# Antibody replacements against a Mesorhizobium CENP-V/GFA protein

The target is a CENP-V/GFA domain-containing protein from Mesorhizobium.

Target sequence: MRGRCLCGAIAFEVDGPAQACVVCHCESCRRQCSAPMTTYIGVLDGQWRWLGKPPKVFNSSPGVERTFCDCCGSPLSFRSKNMSGVMHFFAAAMAEPEKFAPTLHVAFEEKLPWLELADGLPTRFGPDYTKG

Starting antibody Fv, with VH and VL each numbered sequentially: VH: EVQLQQSGAELVRPGSSVKISCKGSGYNFAKSQINWVKQRPGQGLEWIGQIDVVNDDTNYNGKFKGKATLTADKSSSTAYMQLSSLTSEDSAVYFCASWFAKNGTLAIFWGQGTSVTVSS VL: DIVLTQSPASLTVSLGQRATISCRASESVTLDGKNYLHWYQQKPGQPPKLLIYRASTLESGIPARFSGSGSRTDFTLTINPVEADDVATYYCQQYYTSPLTFGGGTKLEIK

Predicted complex (target, then binder):
Amino acid sequence: MRGRCLCGAIAFEVDGPAQACVVCHCESCRRQCSAPMTTYIGVLDGQWRWLGKPPKVFNSSPGVERTFCDCCGSPLSFRSKNMSGVMHFFAAAMAEPEKFAPTLHVAFEEKLPWLELADGLPTRFGPDYTKG
Amino acid sequence: EVQLQQSGAELVRPGSSVKISCKGSGYNFAKSQINWVKQRPGQGLEWIGQIDVVNDDTNYNGKFKGKATLTADKSSSTAYMQLSSLTSEDSAVYFCASWFAKNGTLAIFWGQGTSVTVSS
Amino acid sequence: DIVLTQSPASLTVSLGQRATISCRASESVTLDGKNYLHWYQQKPGQPPKLLIYRASTLESGIPARFSGSGSRTDFTLTINPVEADDVATYYCQQYYTSPLTFGGGTKLEIK
Repeated sequence: MRGRCLCGAIAFEVDGPAQACVVCHCESCRRQCSAPMTTYIGVLDGQWRWLGKPPKVFNSSPGVERTFCDCCGSPLSFRSKNMSGVMHFFAAAMAEPEKFAPTLHVAFEEKLPWLELADGLPTRFGPDYTKG
Repeated sequence: EVQLQQSGAELVRPGSSVKISCKGSGYNFAKSQINWVKQRPGQGLEWIGQIDVVNDDTNYNGKFKGKATLTADKSSSTAYMQLSSLTSEDSAVYFCASWFAKNGTLAIFWGQGTSVTVSS
Repeated sequence: DIVLTQSPASLTVSLGQRATISCRASESVTLDGKNYLHWYQQKPGQPPKLLIYRASTLESGIPARFSGSGSRTDFTLTINPVEADDVATYYCQQYYTSPLTFGGGTKLEIK
């Protein structure tokens, strides 16, 4: 499955199963995408690749990389040292975003108060989507 | 006023089970998450697990898998924790804590605690 | 698991003095400037009480003599000035990763 930035200069391919698909309410993802919330998929390293031009990288804090297209500005992904070996692609950048329905909310305490969602999905506080 | 009322103290035998209740009032219990915490006498706090009341999704500390079972009943605004195969190491005070989103921040309210004593 | 180490384990201060309690995490609990760490106060026979959320934000109804600071792995709770009502055990708690973990606690006493 493929995704791309708005202008098409950067594309990516995912050929492994998503480790997670989540709705993120955290301020970092909201600012990266300039959106009230975002969705992303977690994909194991070795099961994704960049196509075309490599993305620009912004190190938002130690151990956190956020990527974007420097031609059109489209945000594409992020990864964190605390989730080693996993890339997170913003699901709205996928060619068929309807195939990536989220299964939970993370950072739910950071949800904008006017945003009403009736999806009945479980919620997590803080950014972690893993189960112990 | 937000309140979490836990069931009363339990005196139980080794090998038995106990079920502790946690009833919420004064807020939207159905959209909250209930966390359970253990405190042995004179000791610190240990997270047992949580349940999302929206859909009964649970997440356990691995140390308590098989020991604790979390459930919730939206209609009675009550969460439950069952402890099984009790031993003296399960003697503790058990707290529930409700976590819910409020005005772009996190609200956390605690129950009063339930003492469980396991003795032969 | 993220281990939270509090120091000191016990602290004795005079009324009106400053108390400083440290919490060190084995891994960063900060994502892009947002700290996923809380501070609680617990008095004997009572449940924990939220004092400070996200390391630095004072909970409603908590006196301004409580404050929190720090980021990443190093966090501090400050009580200034210490009053008699502050005799309690103080815990840090992270919710950055599962399992949620607490620090070992710091017992505050007045001399």

All binding outcomes here are computed from predicted structures, and nothing is measured.

## CDR-H1 and CDR-H2

Q: What consequence does VH Gln33Ile have for binding to the target?

A: Predicted binding becomes weaker. In CDR-H1, Gln33 hydrogen-bonds to the backbone of target Thr123 and rests against target Phe125. Isoleucine still meets the ring, but its hydrocarbon side chain cannot form the hydrogen bond, which probably explains the loss. The starting design remains the parent sequence, the best so far and the basis for the next mutant.

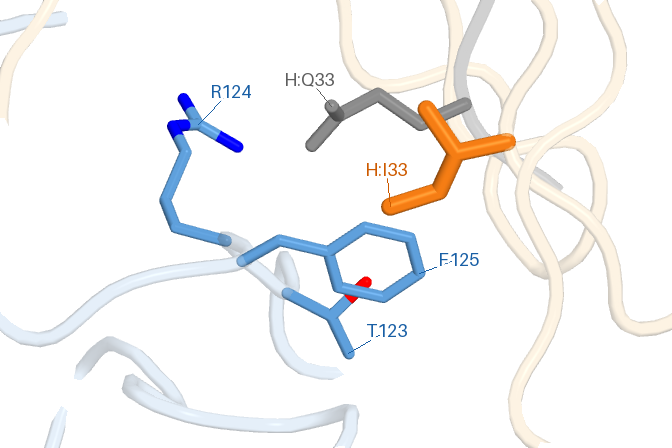
VH Gln33Ile beside target Thr123, Arg124 and Phe125, with the old side chain gray, the new one orange and target residues blue. Dashes in these pictures mark polar contacts in a single prediction; the text follows the consensus of the predictions, so the two can differ.

Q: How would VH Asp52Asn change the antibody's engagement with the target?

A: It leaves modelled engagement about the same. In CDR-H2, both side chains lie against target Pro122 and hydrogen-bond to the backbone of target Thr123. This suggests that the negative charge is dispensable when shape and hydrogen bonding are preserved. The parent sequence keeps aspartate.

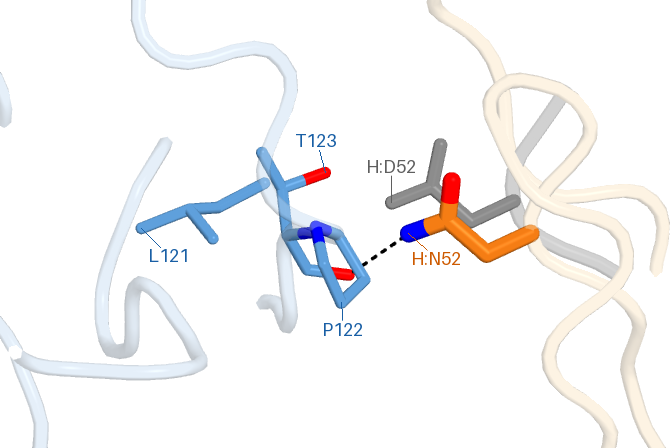
VH Asp52Asn with target Leu121, Pro122 and Thr123.

Q: Would the VH Thr58Ile mutant bind better or worse than the parent sequence?

A: Neither; it is predicted to bind about the same. Either residue at this CDR-H2 position only grazes target Lys131, so there seems little to gain or lose. Elsewhere, VL Lys34 stops packing against target Glu27, with no evident cost. The replacement is not kept.

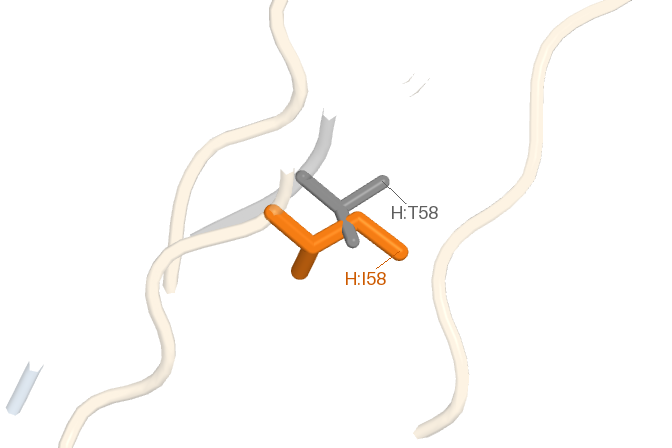
VH Thr58Ile, with no target residue near enough to be drawn.

## CDR-L1 near target Asn82

Q: Does VL Ser28Ala make this antibody a better or a worse binder?

A: Neither; it stays comparable in the prediction. Ser28 in CDR-L1 only brushes target Asn82, while the alanine hydrogen-bonds to it through its own backbone. VL Thr97 also gains contact with target Asp128, but VH Asp52 loses its packing against target Pro122, and VH Asp57 its salt bridge to target Lys131. These shifts may cancel, and serine stays.

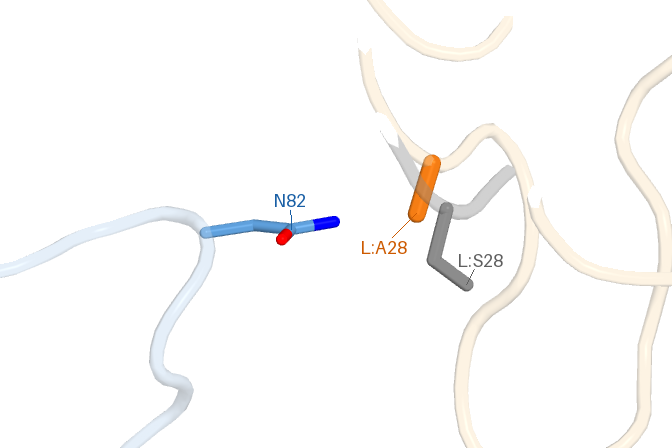
VL Ser28Ala next to target Asn82.

## The VH loops along the target's C-terminal stretch

Q: What consequence do VH Asn55Arg and VH Asn59His together have for binding?

A: Essentially none; computed binding is about unchanged. In CDR-H2, Arg55 keeps the contact with target Pro122, extends to Gly120 and Leu121, and hydrogen-bonds to the Leu121 backbone. VH His59 stays against target Lys131, adds Arg124, and bonds to the backbone of Lys131 instead of Gly132. Meanwhile VH Asp57 loses its salt bridge to target Lys131, which may offset the gains. Neither replacement is carried forward.

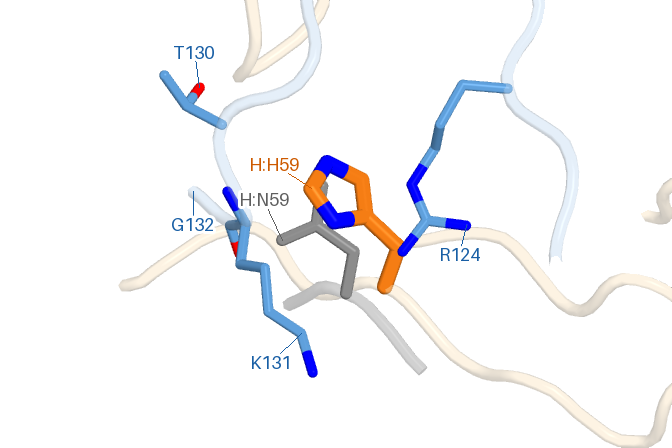
VH Asn59His among target Arg124, Thr130, Lys131 and Gly132.

Q: How would VH Asp57Gln change engagement with the target?

A: It weakens predicted engagement. Asp57 in CDR-H2 forms salt bridges with target Arg124 and Lys131, whereas neutral glutamine merely leans on target Pro122. Hydrogen bonds from VH Asn59 and Lys65 to the backbone of target Gly132 also disappear. This basic patch appears to want an acidic partner, and the parent sequence keeps one.

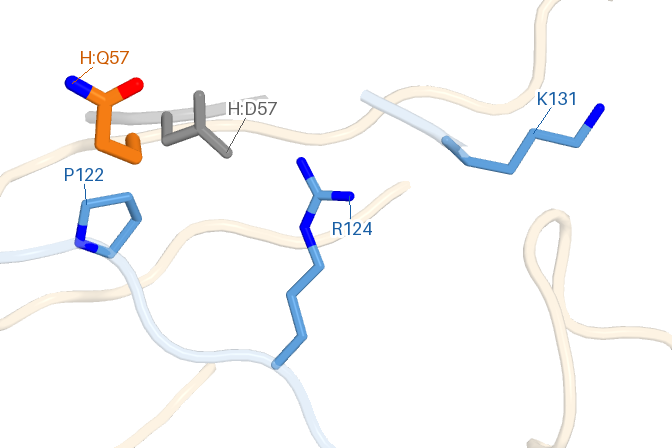
VH Asp57Gln with target Pro122, Arg124 and Lys131.

Q: Would a mutant with VH Gln33Asn and VH Gly104Gln bind better or worse than the parent sequence?

A: Better, according to the prediction. Though shorter than glutamine, Asn33 preserves the hydrogen bond to the target's Thr123 backbone and the contact with its Phe125. In CDR-H3, Gly104 hardly reaches target Glu109, while glutamine supplies a side chain that settles against target Pro113. The added surface may help, but neither replacement is tested alone, so neither can take the credit. Both enter the parent sequence.

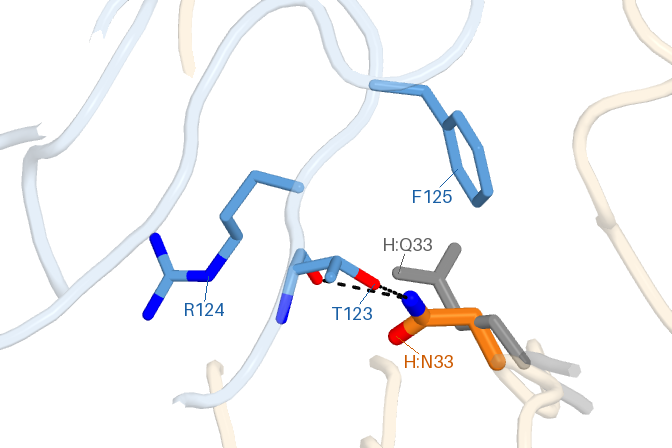
VH Gln33Asn beside target Thr123, Arg124 and Phe125.

## CDR-L1 and CDR-H3

Q: Does VL Asp32Pro turn the antibody into a better or a worse binder?

A: A worse binder, as modelled. Asp32 in CDR-L1 hydrogen-bonds to target Ser28, Ser60 and Ser61 and forms a salt bridge with target Arg66. Proline touches target Ser60 and Ser61 but makes none of those bonds, and VL Leu31 loses contact with target Val64. The missing polar network is the likely cause, so aspartate stays.

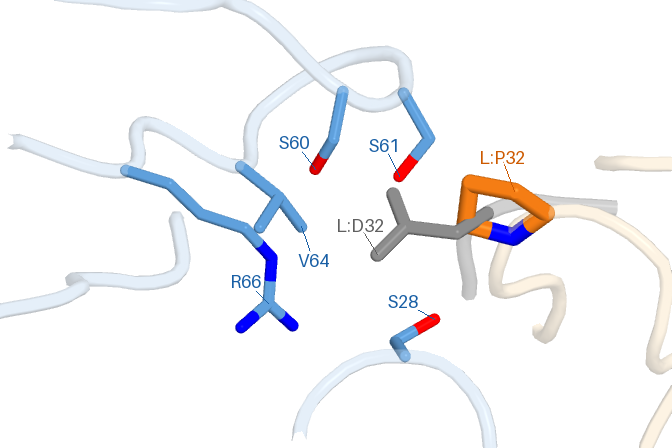
VL Asp32Pro among target Ser28, Ser60, Ser61, Val64 and Arg66.

Q: What consequence does VH Leu106Ile have for binding?

A: None of note; predicted binding holds steady. Leu106 in CDR-H3 sits against target Phe125. Isoleucine, equally large and nonpolar, does the same and also meets target Glu109. The aromatic ring seems to accept either branching pattern. The parent sequence retains leucine.

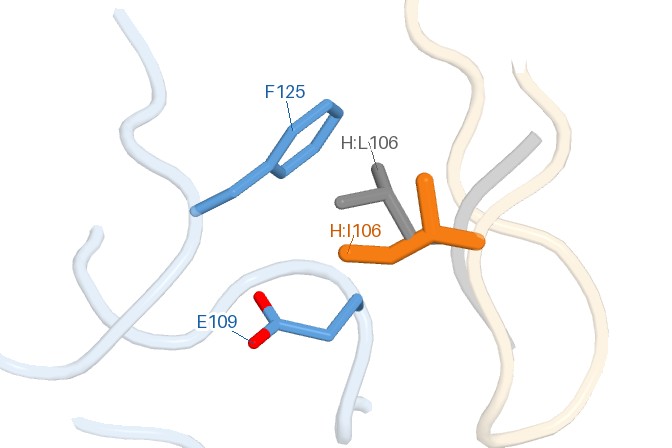
VH Leu106Ile with target Glu109 and Phe125.

Q: How would VH Ala101Arg combined with VL Tyr36Ile change engagement?

A: It greatly weakens computed engagement. Ala101 in CDR-H3 only skims the target. Arginine hydrogen-bonds to the backbone of target Phe108, Glu109 and Lys111, but brings its positive charge close to that lysine. In CDR-L1, Ile36 keeps the tyrosine's contact with target Pro127 while losing the one with Gly126 and the hydrogen bond to Glu110. Charge repulsion, the missing tyrosine or both could be responsible. The pair is dropped.

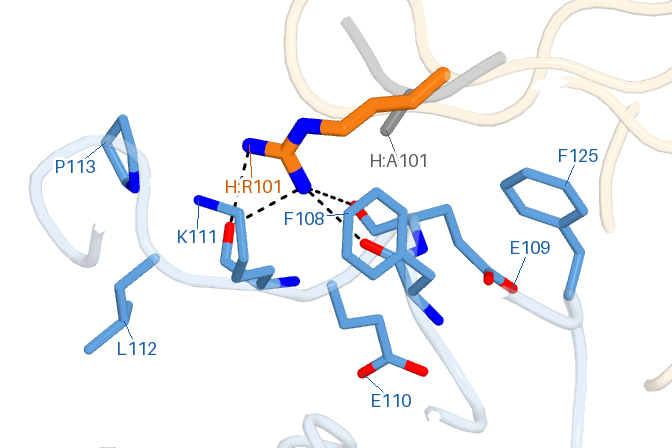
VH Ala101Arg beside target Phe108, Glu109, Lys111 and their neighbours.

## CDR-L3 and CDR-H3

Q: Would the VL Thr97Arg mutant bind better or worse than the parent sequence?

A: Neither; its expected binding is about the same. Thr97 in CDR-L3 lies against target Asn82, and arginine lies against target Asp128 instead. Despite the opposite charges, no salt bridge appears, so the mutant seems simply to trade contacts. Threonine is retained.

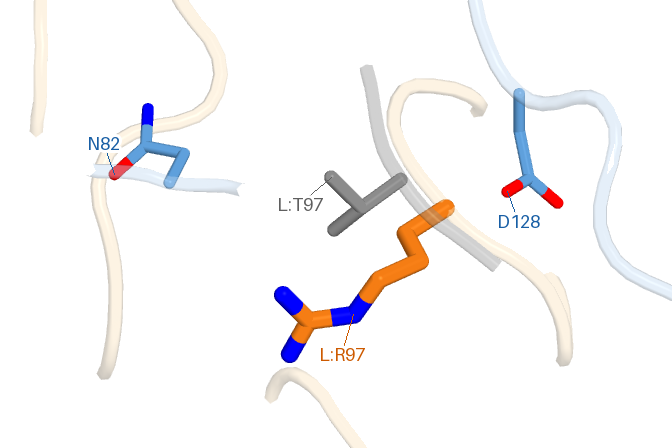
VL Thr97Arg with target Asn82 and Asp128.

Q: Does VL Pro99His make for a better or a worse binder?

A: A better binder, by prediction. Pro99 in CDR-L3 has no consistent contact with the target. Histidine reaches the target's terminal Gly132, packing against it and hydrogen-bonding to its backbone, while VH Lys65 lets go of that residue. A polar side chain here may hold the chain end more effectively, and new packing of VL Lys34 and Tyr36 against target Glu27 and Glu110 may contribute. The replacement joins the parent sequence.

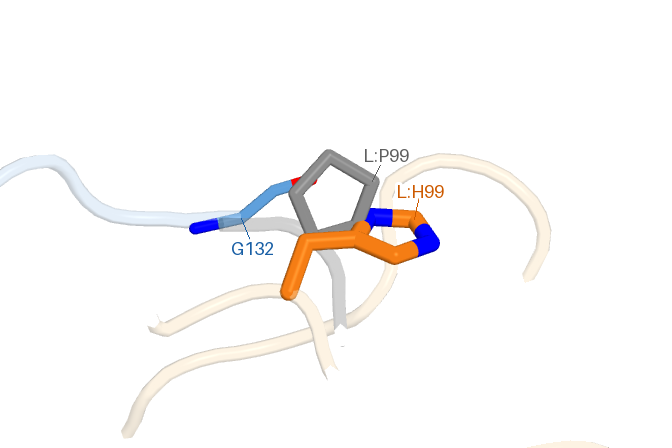
VL Pro99His next to target Gly132.

Q: What consequence does VH Leu106Arg have for binding?

A: Modelled binding becomes weaker. In the current parent sequence, this CDR-H3 leucine touches target Glu109 and Phe125. Arginine keeps only the glutamate contact and forms no salt bridge with it. Since isoleucine preserves the ring contact and is tolerated, nonpolar packing against target Phe125 looks like this position's job. Leucine stays.

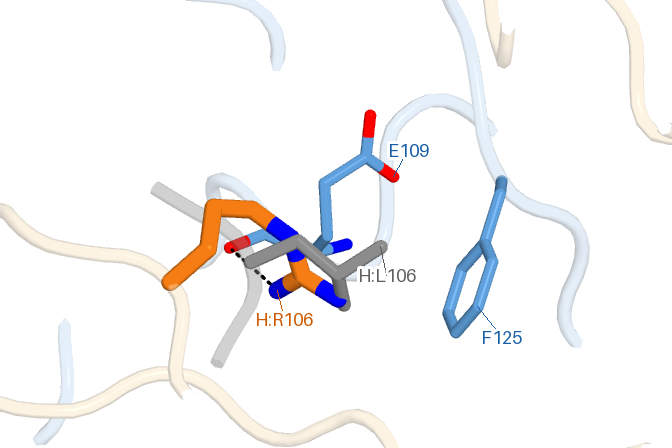
VH Leu106Arg with target Glu109 and Phe125, the old binder laid onto the new pose.

Q: How would VH Gln104Tyr together with VL Tyr95Asn change engagement?

A: The pair weakens predicted engagement. In CDR-H3, Gln104 now only brushes the target around Glu109 to Pro113, and tyrosine packs against target Leu112 and Pro113. In CDR-L3, Asn95 gains a hydrogen bond to target Glu109 but gives up the ring's contacts with target Phe125 and Gly126. That loss may outweigh the gains, although the effects cannot be separated. Neither replacement is kept.

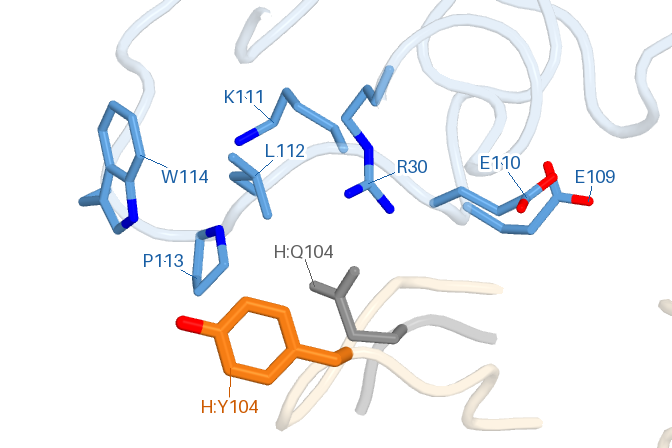
VH Gln104Tyr near target Arg30 and the stretch from Glu109 to Trp114.

## CDR-H2 near target Gly120

Q: Would the VH Val54Lys mutant bind better or worse than the parent sequence?

A: Better, as computed. Val54 in CDR-H2 scarcely meets target Gly120. Lysine lies against that glycine and hydrogen-bonds to the backbone of target Leu121. No salt bridge forms, so the benefit probably comes from a longer side chain with a donor at its tip. The parent sequence takes up this replacement.

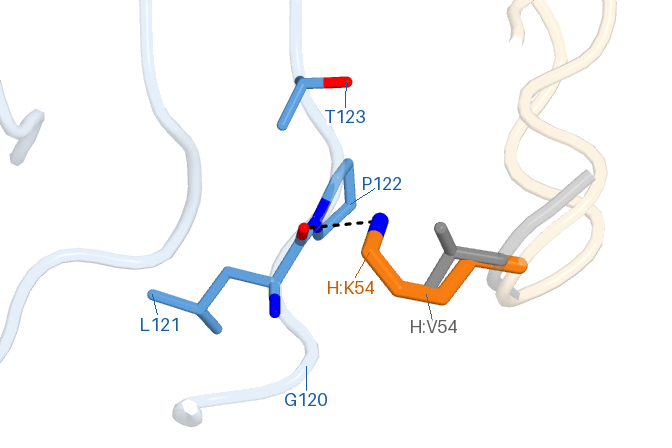
VH Val54Lys along target Gly120, Leu121, Pro122 and Thr123.

## The VL loops and neighbouring CDR-H3

Q: What consequence do VH Ala101Arg and VL Tyr36Leu together have for binding?

A: Predicted binding becomes far weaker. In the parent sequence, VH Ala101 fits against target Phe108 and Glu109, while VL Tyr36 hydrogen-bonds to target Glu110 and covers Gly126 and Pro127. The mutant cannot be placed reliably on the target, so its contacts offer no explanation. Like the earlier Arg101 mutant, it also lacks VL Tyr36, leaving the blame unresolved. Both replacements are discarded.

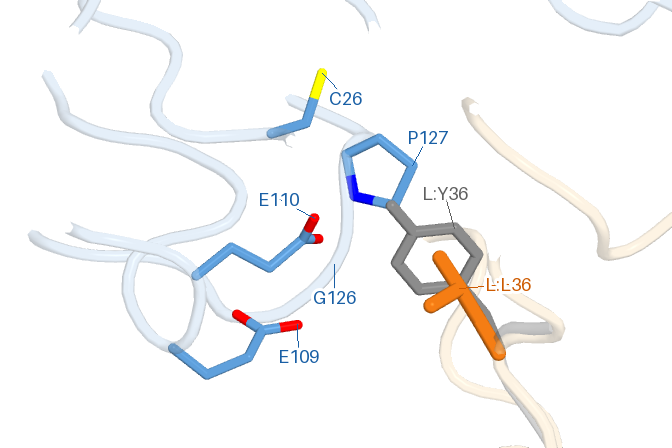
VL Tyr36Leu with target Glu109, Glu110, Gly126 and Pro127, the mutant laid onto the earlier design's pose.

Q: How would VL Asp32Gly with VL Tyr95Asn change engagement?

A: They sharply weaken modelled engagement. Glycine in CDR-L1 forfeits the hydrogen bonds to target Ser28, Ser60 and Ser61 and the salt bridge to target Arg66. In CDR-L3, Tyr95 rests on target Gly126, whereas asparagine only grazes that loop. Loosening separate parts of the interface at once may explain the size of the drop, though each replacement's share is unknown. The parent sequence is unchanged.

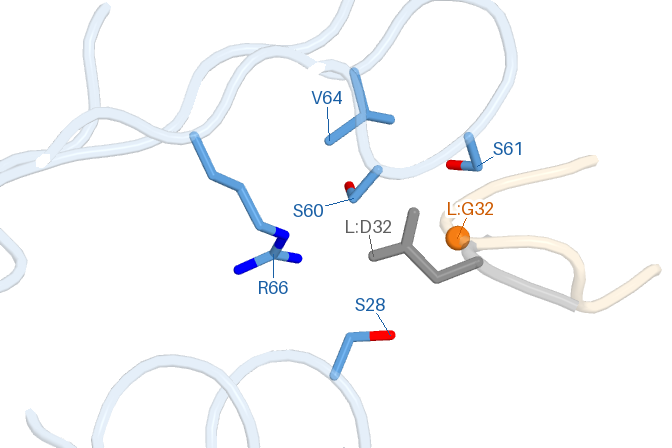
VL Asp32Gly among target Ser28, Ser60, Ser61, Val64 and Arg66.

## The whole interface

The best design carries VH Gln33Asn, VH Val54Lys, VH Gly104Gln and VL Pro99His. It is predicted to bind far better than the starting antibody, and its interface is modelled with confidence.

Its sequence: VH: EVQLQQSGAELVRPGSSVKISCKGSGYNFAKSNINWVKQRPGQGLEWIGQIDVKNDDTNYNGKFKGKATLTADKSSSTAYMQLSSLTSEDSAVYFCASWFAKNQTLAIFWGQGTSVTVSS VL: DIVLTQSPASLTVSLGQRATISCRASESVTLDGKNYLHWYQQKPGQPPKLLIYRASTLESGIPARFSGSGSRTDFTLTINPVEADDVATYYCQQYYTSHLTFGGGTKLEIK

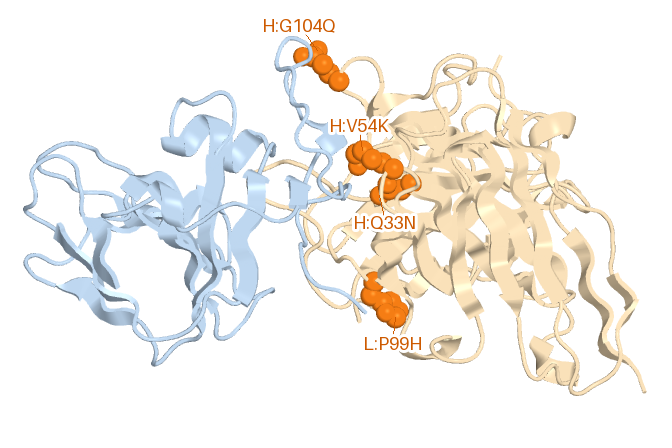
The final complex, with the target pale blue, the antibody pale orange and side chains that differ from the start as orange spheres.

The predictions favor acidic side chains at VL 32, facing the target's serines and Arg66, and at VH 57, facing its Arg124 and Lys131. Around target Phe125 to Pro127, they favor nonpolar and aromatic surface: leucine or isoleucine at VH 106, and probably tyrosines at VL 36 and 95, though these are only replaced alongside other positions. VH Trp99 against target Phe125 and VL Lys34 against target Glu27 and Glu110 also carry the interface, but go untested.

Predicted gains come with polar side chains that reach the target's backbone, namely lysine at VH 54 for target Leu121 and histidine at VL 99 for target Gly132. VH 33 suits an amide that bonds to target Thr123, and asparagine there is favored jointly with glutamine at VH 104.

The predictions argue against removing the acids at VL 32 and VH 57, or placing isoleucine at VH 33 or arginine at VH 106. They argue strongly against pairing arginine at VH 101 with an aliphatic residue at VL 36, and against losing VL Asp32 and Tyr95 together. Overall, they favor adding contacts while the key salt bridges and aromatic packing stay in place.